Nanobody designs against a DUF427 domain-containing protein from Paracoccaceae

Target sequence: MASDIRIRKVPGRWVVRSDGAVLAETADALELEEDTLAPIILFPREDVAMAFLDAEGREDRALGTTQHFALVDASTTTPAVAWSVETPHADAARLAGHIAFDMRKVTVERL

Starting nanobody: EVQLVESGGGLVQAGGSLRLSCVASGILIKDDDLAWYRQPPGNERDWVATIQGKLANYADSVKGRFTVSRDNAKNTLYLQMNSLEPEDTATYYCWDIDSKIWGQGTLVTVSS

Computed backbone of the complex, before any changes:
């Protein structure tokens, strides 16, 4: 539930990679924790290579209206690789302008 | 006692401008992340803008028309609203994300 979320700035430089390509790199990452779910690392949109991400749908979620993205590279399109909260509810206001990545589909790591 | 007090709302014609202020007391806002929300009559509070340091983000419905800013010397958050539309009619609230404090709200009415 949204009332059980924590969003904090995390230290270090973080990167997102897919097949060697860097999709994002930032020193200003956020960490989202929801209940007992694994933490999610989010990247300021300005630090994300948005040209590789195609918008594919929106849905209303507990955090706010969420935009989903597919990853498009030279040879493939991978659905549901990333998402952003476009209209955050108050407890998620800090997520505005940030992109989260599905760690099962891309590599998110701290350098 | 920590308080956020909004002001600057009022009645304005479509196409007009207003600047809203949110003055903080009992805390300094210079290190806080802050947001504006608005509540149209009979509806839930909707996100308008977030400011994190110098980074500002806006709802699509207000991009290019609204600007959020802060003046740390005056301990004040601002929302400059230009090219106002009747759909902007709402009570506007400031939200201090770090301290989890809402202001009391200021009413903006935009007539056609």
């Amino acid at each position: 539930m949204a009332s059980d979320i924590r969003i904090r700035k995390v230290p270090g430089r973080w990167v997102v990679r897919s097949d060697g390509a860097v999709l994002a790199e930032t020193a200003d990452a956020l960490e989202l924790e929801e209940d007992t779910l694994a933490p999610i690392i989010l990247f300021p949109r300005e630090d994300v290579a948005m040209a590789f991400l195609d918008a594919e749908g929106r849905e209303d979620r507990a955090l706010g209206t969420t935009q989903h993205f597919a990853l498009v590279d030279a040879s493939t399109t991978t659905p549901a690789v990333a998402w952003s909260v476009e209209t955050p509810h108050a407890d998620a206001a800090r997520l505005a302008g940030h992109i989260a990545f599905d760690m099962r589909k891309v590599t998110v790591e701290r350098l | 006692e920590v308080q956020l007090v909004e002001s600057g709302g009022g009645l304005v014609q479509a196409g007009g401008s207003l600047r809203l202020s949110c003055v903080a007391s009992g805390i300094l806002i210079k290190d806080d992340d802050l947001a504006w929300y608005r509540q149209p009559p009979g509806n839930e509070r909707d996100w308008v803008a977030t400011i994190q340091g110098k980074l500002a983000n806006y709802a699509d419905s207000v991009k290019g028309r609204f600007t959020v800013s802060r003046d740390n010397a005056k301990n004040t958050l601002y929302l400059q609203m230009n090219s106002l539309e009747p759909e902007d009619t709402a009570t506007y609230y400031c939200w201090d994300i770090d301290s989890k404090i809402w202001g009391q709200g200021t009413l903006v009415t935009v007539s056609s």

Residues were numbered sequentially along each chain, not by an antibody scheme. All structures and binding outcomes here were computed; none was measured.

The starting nanobody sat on the target's His89 loop and the helix carrying Ala93 and Arg94. Its framework residues Tyr37, Trp47 and Trp102 lay along the target's stretch from Glu86 to Ala96, while Asp33 and Asp98 formed salt bridges to target Arg94. Each design was compared with the parent sequence, meaning the best one so far.

The first design was K30R/Q52N. Lys30 in CDR1 had no lasting contact with the target, and Gln52 in CDR2 rested against target Arg94. Predicted affinity increased, and both mutations were kept. Arg30 remained uninvolved, but Asn52 hydrogen-bonded to the Arg94 backbone, and binder Asp33 gained a salt bridge to target Lys9. The shorter amide may have fitted better, though neither mutation was tested alone.

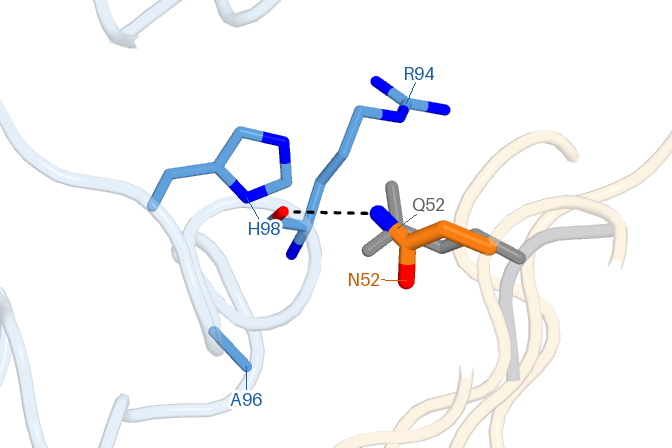
Q52N near target Arg94, Ala96 and His98, with the old side chain gray, the new one orange and target residues blue. Throughout, dashed lines are the polar contacts of just the one model drawn; the text goes by what most predictions agree on, which may be fewer bonds.

I97V/D98L changed CDR3, where Ile97 lay against target Ala93 and Arg94 and Asp98 paired with Arg94. Computed binding fell sharply, and the pair was dropped. No reliable complex emerged. Leucine cannot form a salt bridge and valine offers less surface, so either could have contributed.

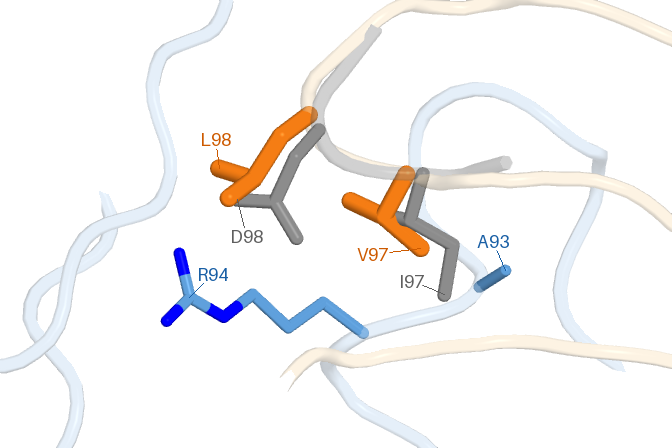
I97V/D98L beside target Ala93 and Arg94.

L55R replaced a CDR2 leucine that only grazed target Glu46. This design outperformed the parent in silico and took its place. Arg55 formed salt bridges with the target's Asp28, Glu46 and Asp47 and leaned on Pro44 and Glu46. A long, positively charged side chain apparently made use of an acidic patch that leucine could not.

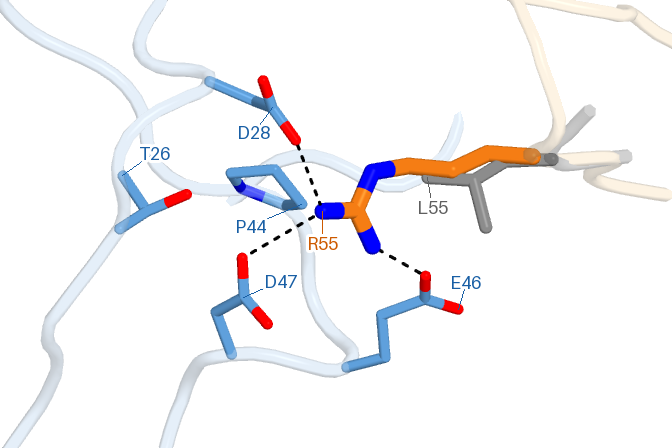
L55R with target Thr26, Asp28, Pro44, Glu46 and Asp47.

In D33E/I97A, the affected residues were CDR1 Asp33, which bridged target Lys9 and Arg94, and Ile97, which covered Ala93 and Arg94. The result was a much poorer predicted binder and was discarded. Its placement on the target was uncertain. A longer acid may have missed its partners, or alanine may have left the helix exposed.

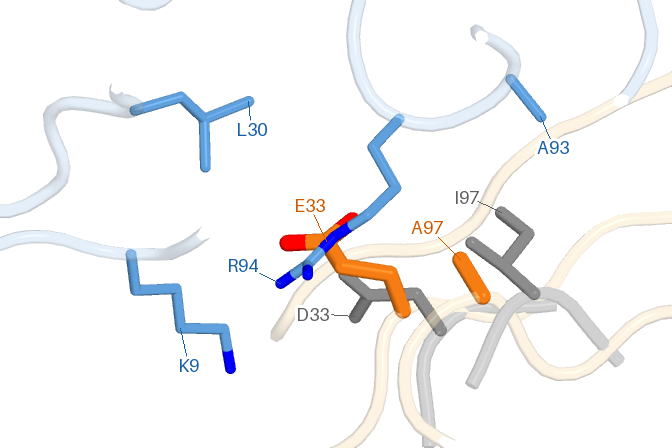
D33E/I97A with target Lys9, Leu30, Ala93 and Arg94.

D98Y changed only the CDR3 aspartate paired with target Arg94. The modelled interaction became far weaker, so Asp98 stayed. Tyr98 found no consistent contact, suggesting that an aromatic ring could not stand in for the charge pair.

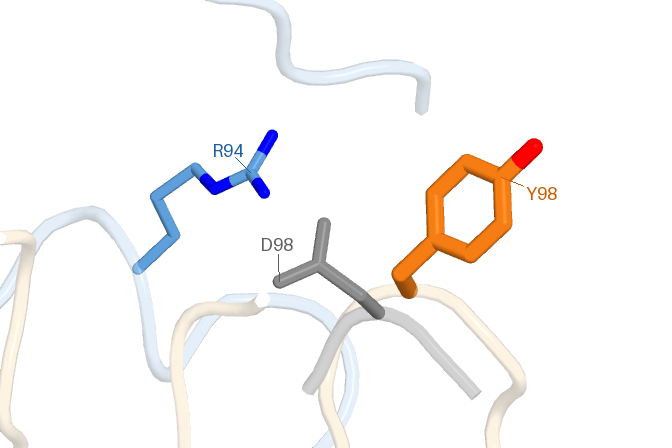
D98Y beside target Arg94.

D31N neutralized a CDR1 aspartate that had no regular partner on the target. Predicted affinity was essentially unchanged, and the parent was retained. Asn31 was equally detached, which probably explains why the charge mattered so little here.

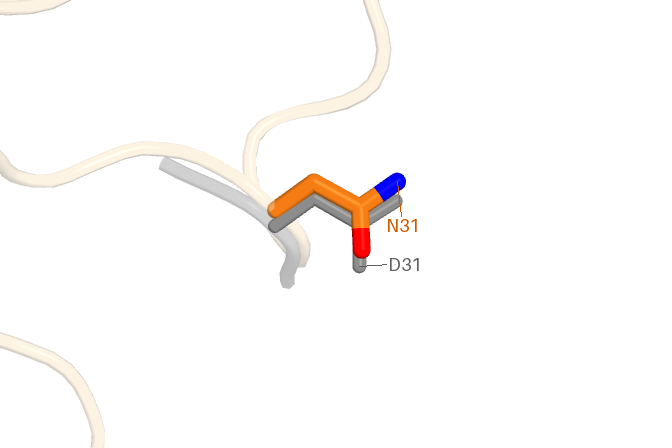
D31N, with no target residue near enough to be drawn.

D33N made the same substitution at the aspartate bridging target Lys9 and Arg94. Computed binding went down, and the mutation was set aside. Asn33 merely rested on Arg94, and binder Asp98 lost its salt bridge too. Asn52 regained a backbone hydrogen bond to Arg94 that had lapsed in the parent. Since the two side chains are similar in shape, the charge seemed to be what counted.

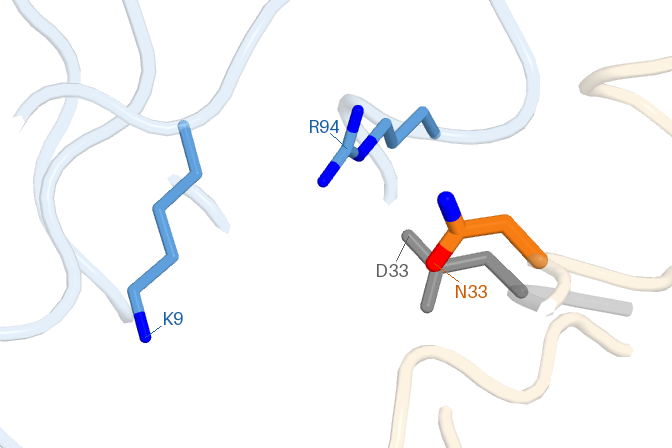
D33N with target Lys9 and Arg94.

D33S/R55K altered Asp33, the partner of target Lys9 and Arg94, together with Arg55 at the acidic patch. It underperformed in silico and was not kept. Ser33 hydrogen-bonded to Arg94, as did Asn52 through that residue's backbone, while Lys55 engaged only Glu46. Serine lacks the charge, and lysine's compact tip probably spans carboxylates less well than arginine's broad one, but the two effects could not be separated.

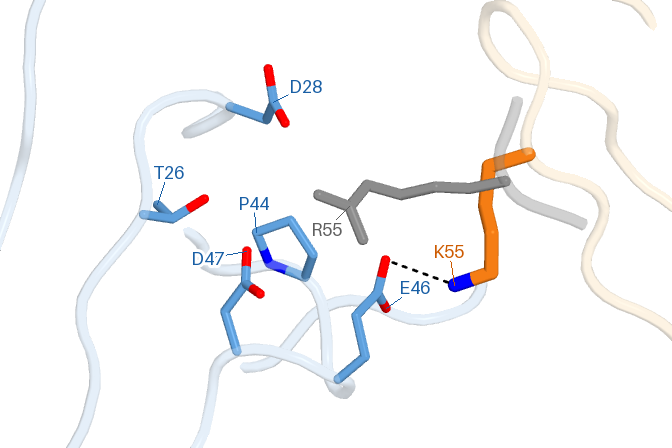
R55K with target Thr26, Asp28, Pro44, Glu46 and Asp47.

T50S/R55A shortened two CDR2 residues: Thr50, hydrogen-bonded to the backbone of target Ala93, and Arg55, paired with the acidic patch. Predicted affinity decreased, and the parent stood. Ser50 only skimmed Ala93 and Ala96, and Ala55 had no stable contact. The lost salt bridges were a plausible cause, though the missing hydrogen bond may have added to it.

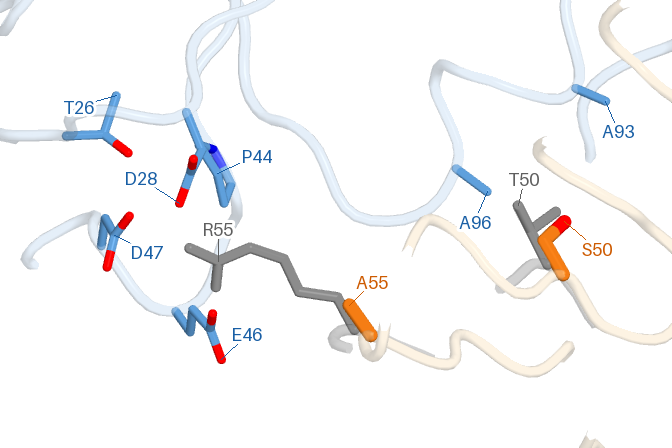
R55A/T50S with target Asp28, Glu46, Asp47, Ala93 and Ala96 among the residues drawn.

W95I replaced the CDR3 tryptophan that lay on target Ala90 and hydrogen-bonded to its backbone. The modelled interaction got weaker, so the tryptophan remained. Ile95 did not hold on to the target, and binder Asn57 lost a hydrogen bond to the Ala96 backbone. Isoleucine has neither the broad ring nor the NH donor, and both probably helped.

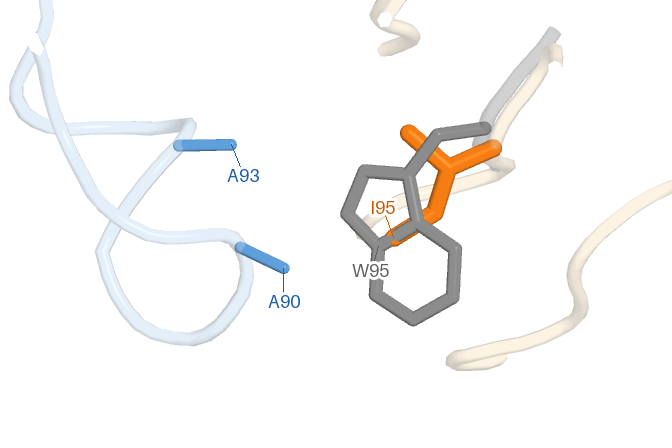
W95I near target Ala90 and Ala93.

R55N/I97H put polar residues in place of Arg55, at the acidic patch, and Ile97, on target Ala93 and Arg94. It underperformed badly in silico and was abandoned. The binding arrangement could not be modelled with confidence. Losing the charge pairs while disturbing the helix contact may have been too much at once.

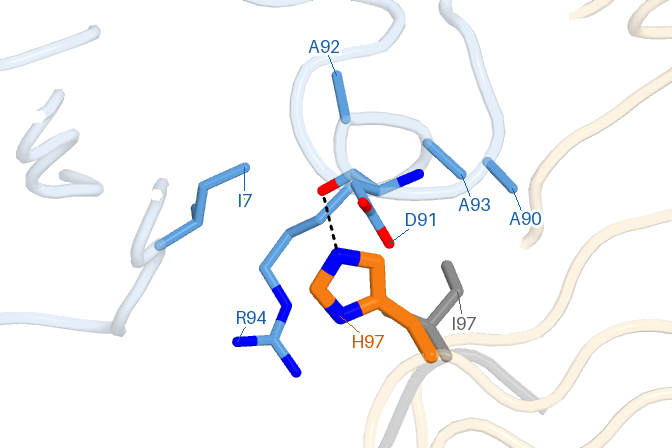
I97H near target Ile7 and the stretch from Ala90 to Arg94.

I29V/N57Y combined a change at CDR1 Ile29, which had no persistent contact, with one at CDR2 Asn57, which touched target Ala96 and Gly97 and hydrogen-bonded to the Ala96 backbone. Computed binding went up, and this became the parent sequence. Val29 stayed uninvolved. Tyr57 lay across Glu46, Ala96, Gly97 and His98 and hydrogen-bonded to Glu46, with which Arg55 now kept only its salt bridge. The ring's wider coverage was the likelier explanation, although N57Y was not tested alone.

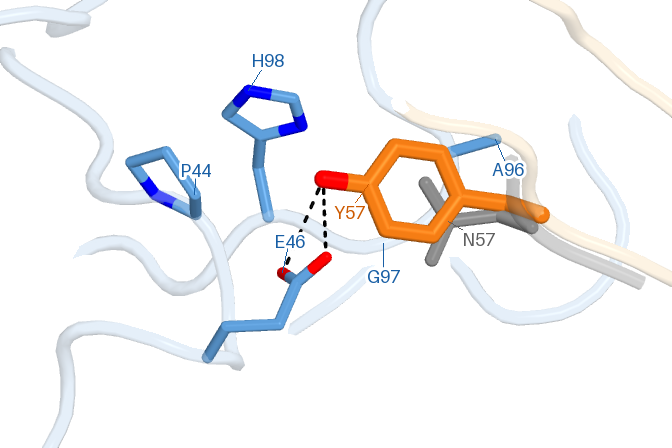
N57Y with target Pro44, Glu46, Ala96, Gly97 and His98.

R55N/K100G changed Arg55, still paired with the acidic patch, and CDR3 Lys100, which brushed target Ile5. Predicted affinity decreased steeply, and neither mutation was retained. There was no dependable pose to inspect. Both designs containing Asn55 behaved this way, but each had a second mutation, and here glycine could also have loosened CDR3.

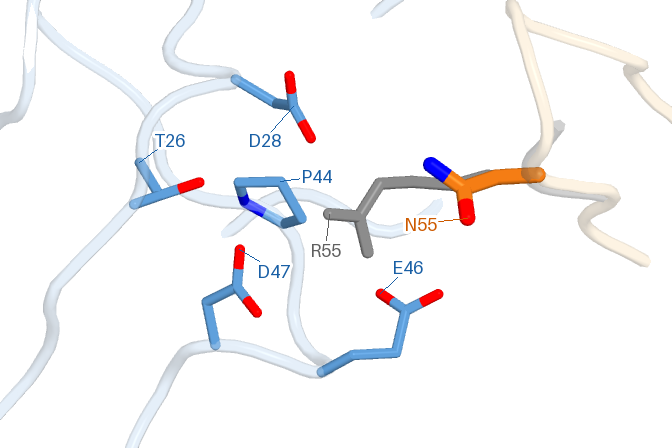
R55N laid onto the earlier design's pose, with target Thr26, Asp28, Pro44, Glu46 and Asp47.

R55E reversed the charge facing target Asp28, Glu46 and Asp47. It was a poorer predicted binder, so Arg55 stayed. Glu55 sat close to the like-charged Glu46, and binder Tyr57 no longer lay against that residue. Repulsion had probably replaced attraction.

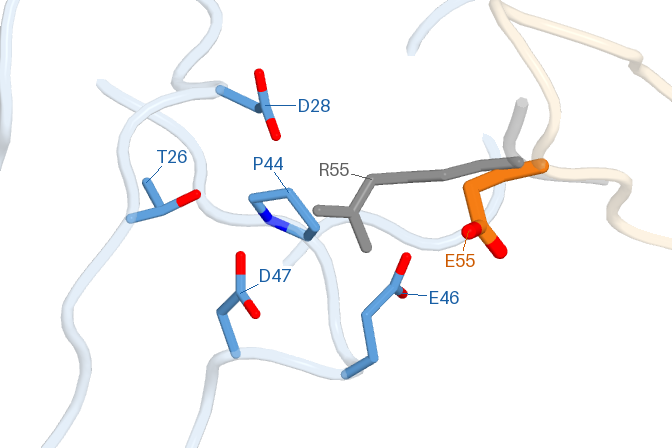
R55E with target Thr26, Asp28, Pro44, Glu46 and Asp47.

Y57E/I97V changed the tyrosine spanning target Glu46 and Ala96 to His98, and the isoleucine on Ala93 and Arg94. Computed binding declined, and the design was dropped. Glu57 touched only Ala96 and Gly97, and Val97 only Arg94, although Asn52 again bonded to the Arg94 backbone. Both positions covered less of the target, and an acid was probably a poor neighbor for Glu46.

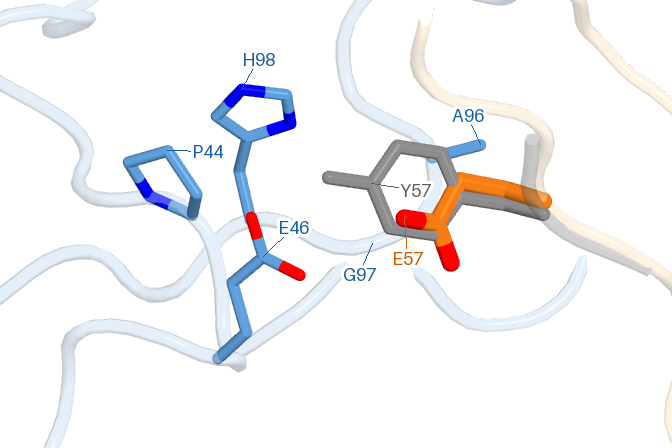
Y57E with target Pro44, Glu46, Ala96, Gly97 and His98.

D98E/K100L lengthened the acid paired with target Arg94 and replaced the lysine that skimmed Ile5. The modelled interaction weakened, leaving the parent in place. Glu98 kept the salt bridge, while Leu100 made no lasting contact. So small a change in contacts did not clearly explain the result.

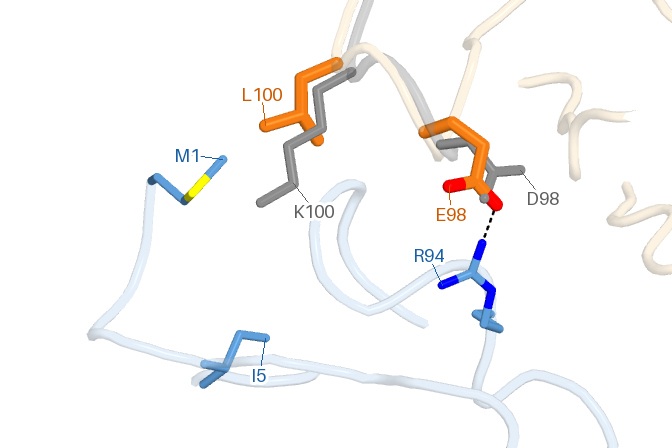
D98E/K100L with target Met1, Ile5 and Arg94.

The best design carried I29V/K30R/Q52N/L55R/N57Y. It was a far better predicted binder than the starting nanobody, with a confidently modelled interface.

Final sequence: EVQLVESGGGLVQAGGSLRLSCVASGILVRDDDLAWYRQPPGNERDWVATINGKRAYYADSVKGRFTVSRDNAKNTLYLQMNSLEPEDTATYYCWDIDSKIWGQGTLVTVSS

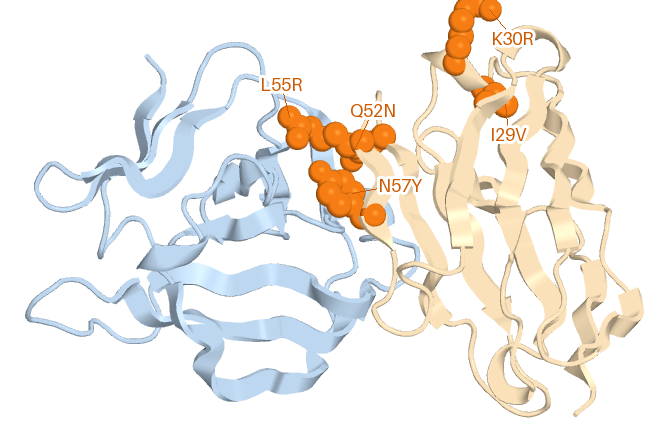
The final complex, with the target pale blue, the binder pale orange and side chains that differ from the start as orange spheres.

Overall, the predictions favored complementary charges at two parts of the target: binder aspartates at 33 and 98 for Arg94, with Asp33 also reaching Lys9, and arginine at 55 for Asp28, Glu46 and Asp47. They also favored large aromatics able to donate a hydrogen bond, with Trp95 on target Ala90 and, less certainly, Tyr57 between Glu46 and His98. Binder Thr50 and Ile97 against the helix appeared worth keeping, though they were only changed alongside other residues. Framework Tyr37, Trp47 and Trp102 supported the interface but were never varied. The predictions argued against neutralizing Asp33 or Asp98, placing an acid beside target Glu46, or shrinking the side chains that covered the target. Longer acids at 33 and 98 showed no benefit in the pairs tried, while position 31 tolerated the loss of its charge.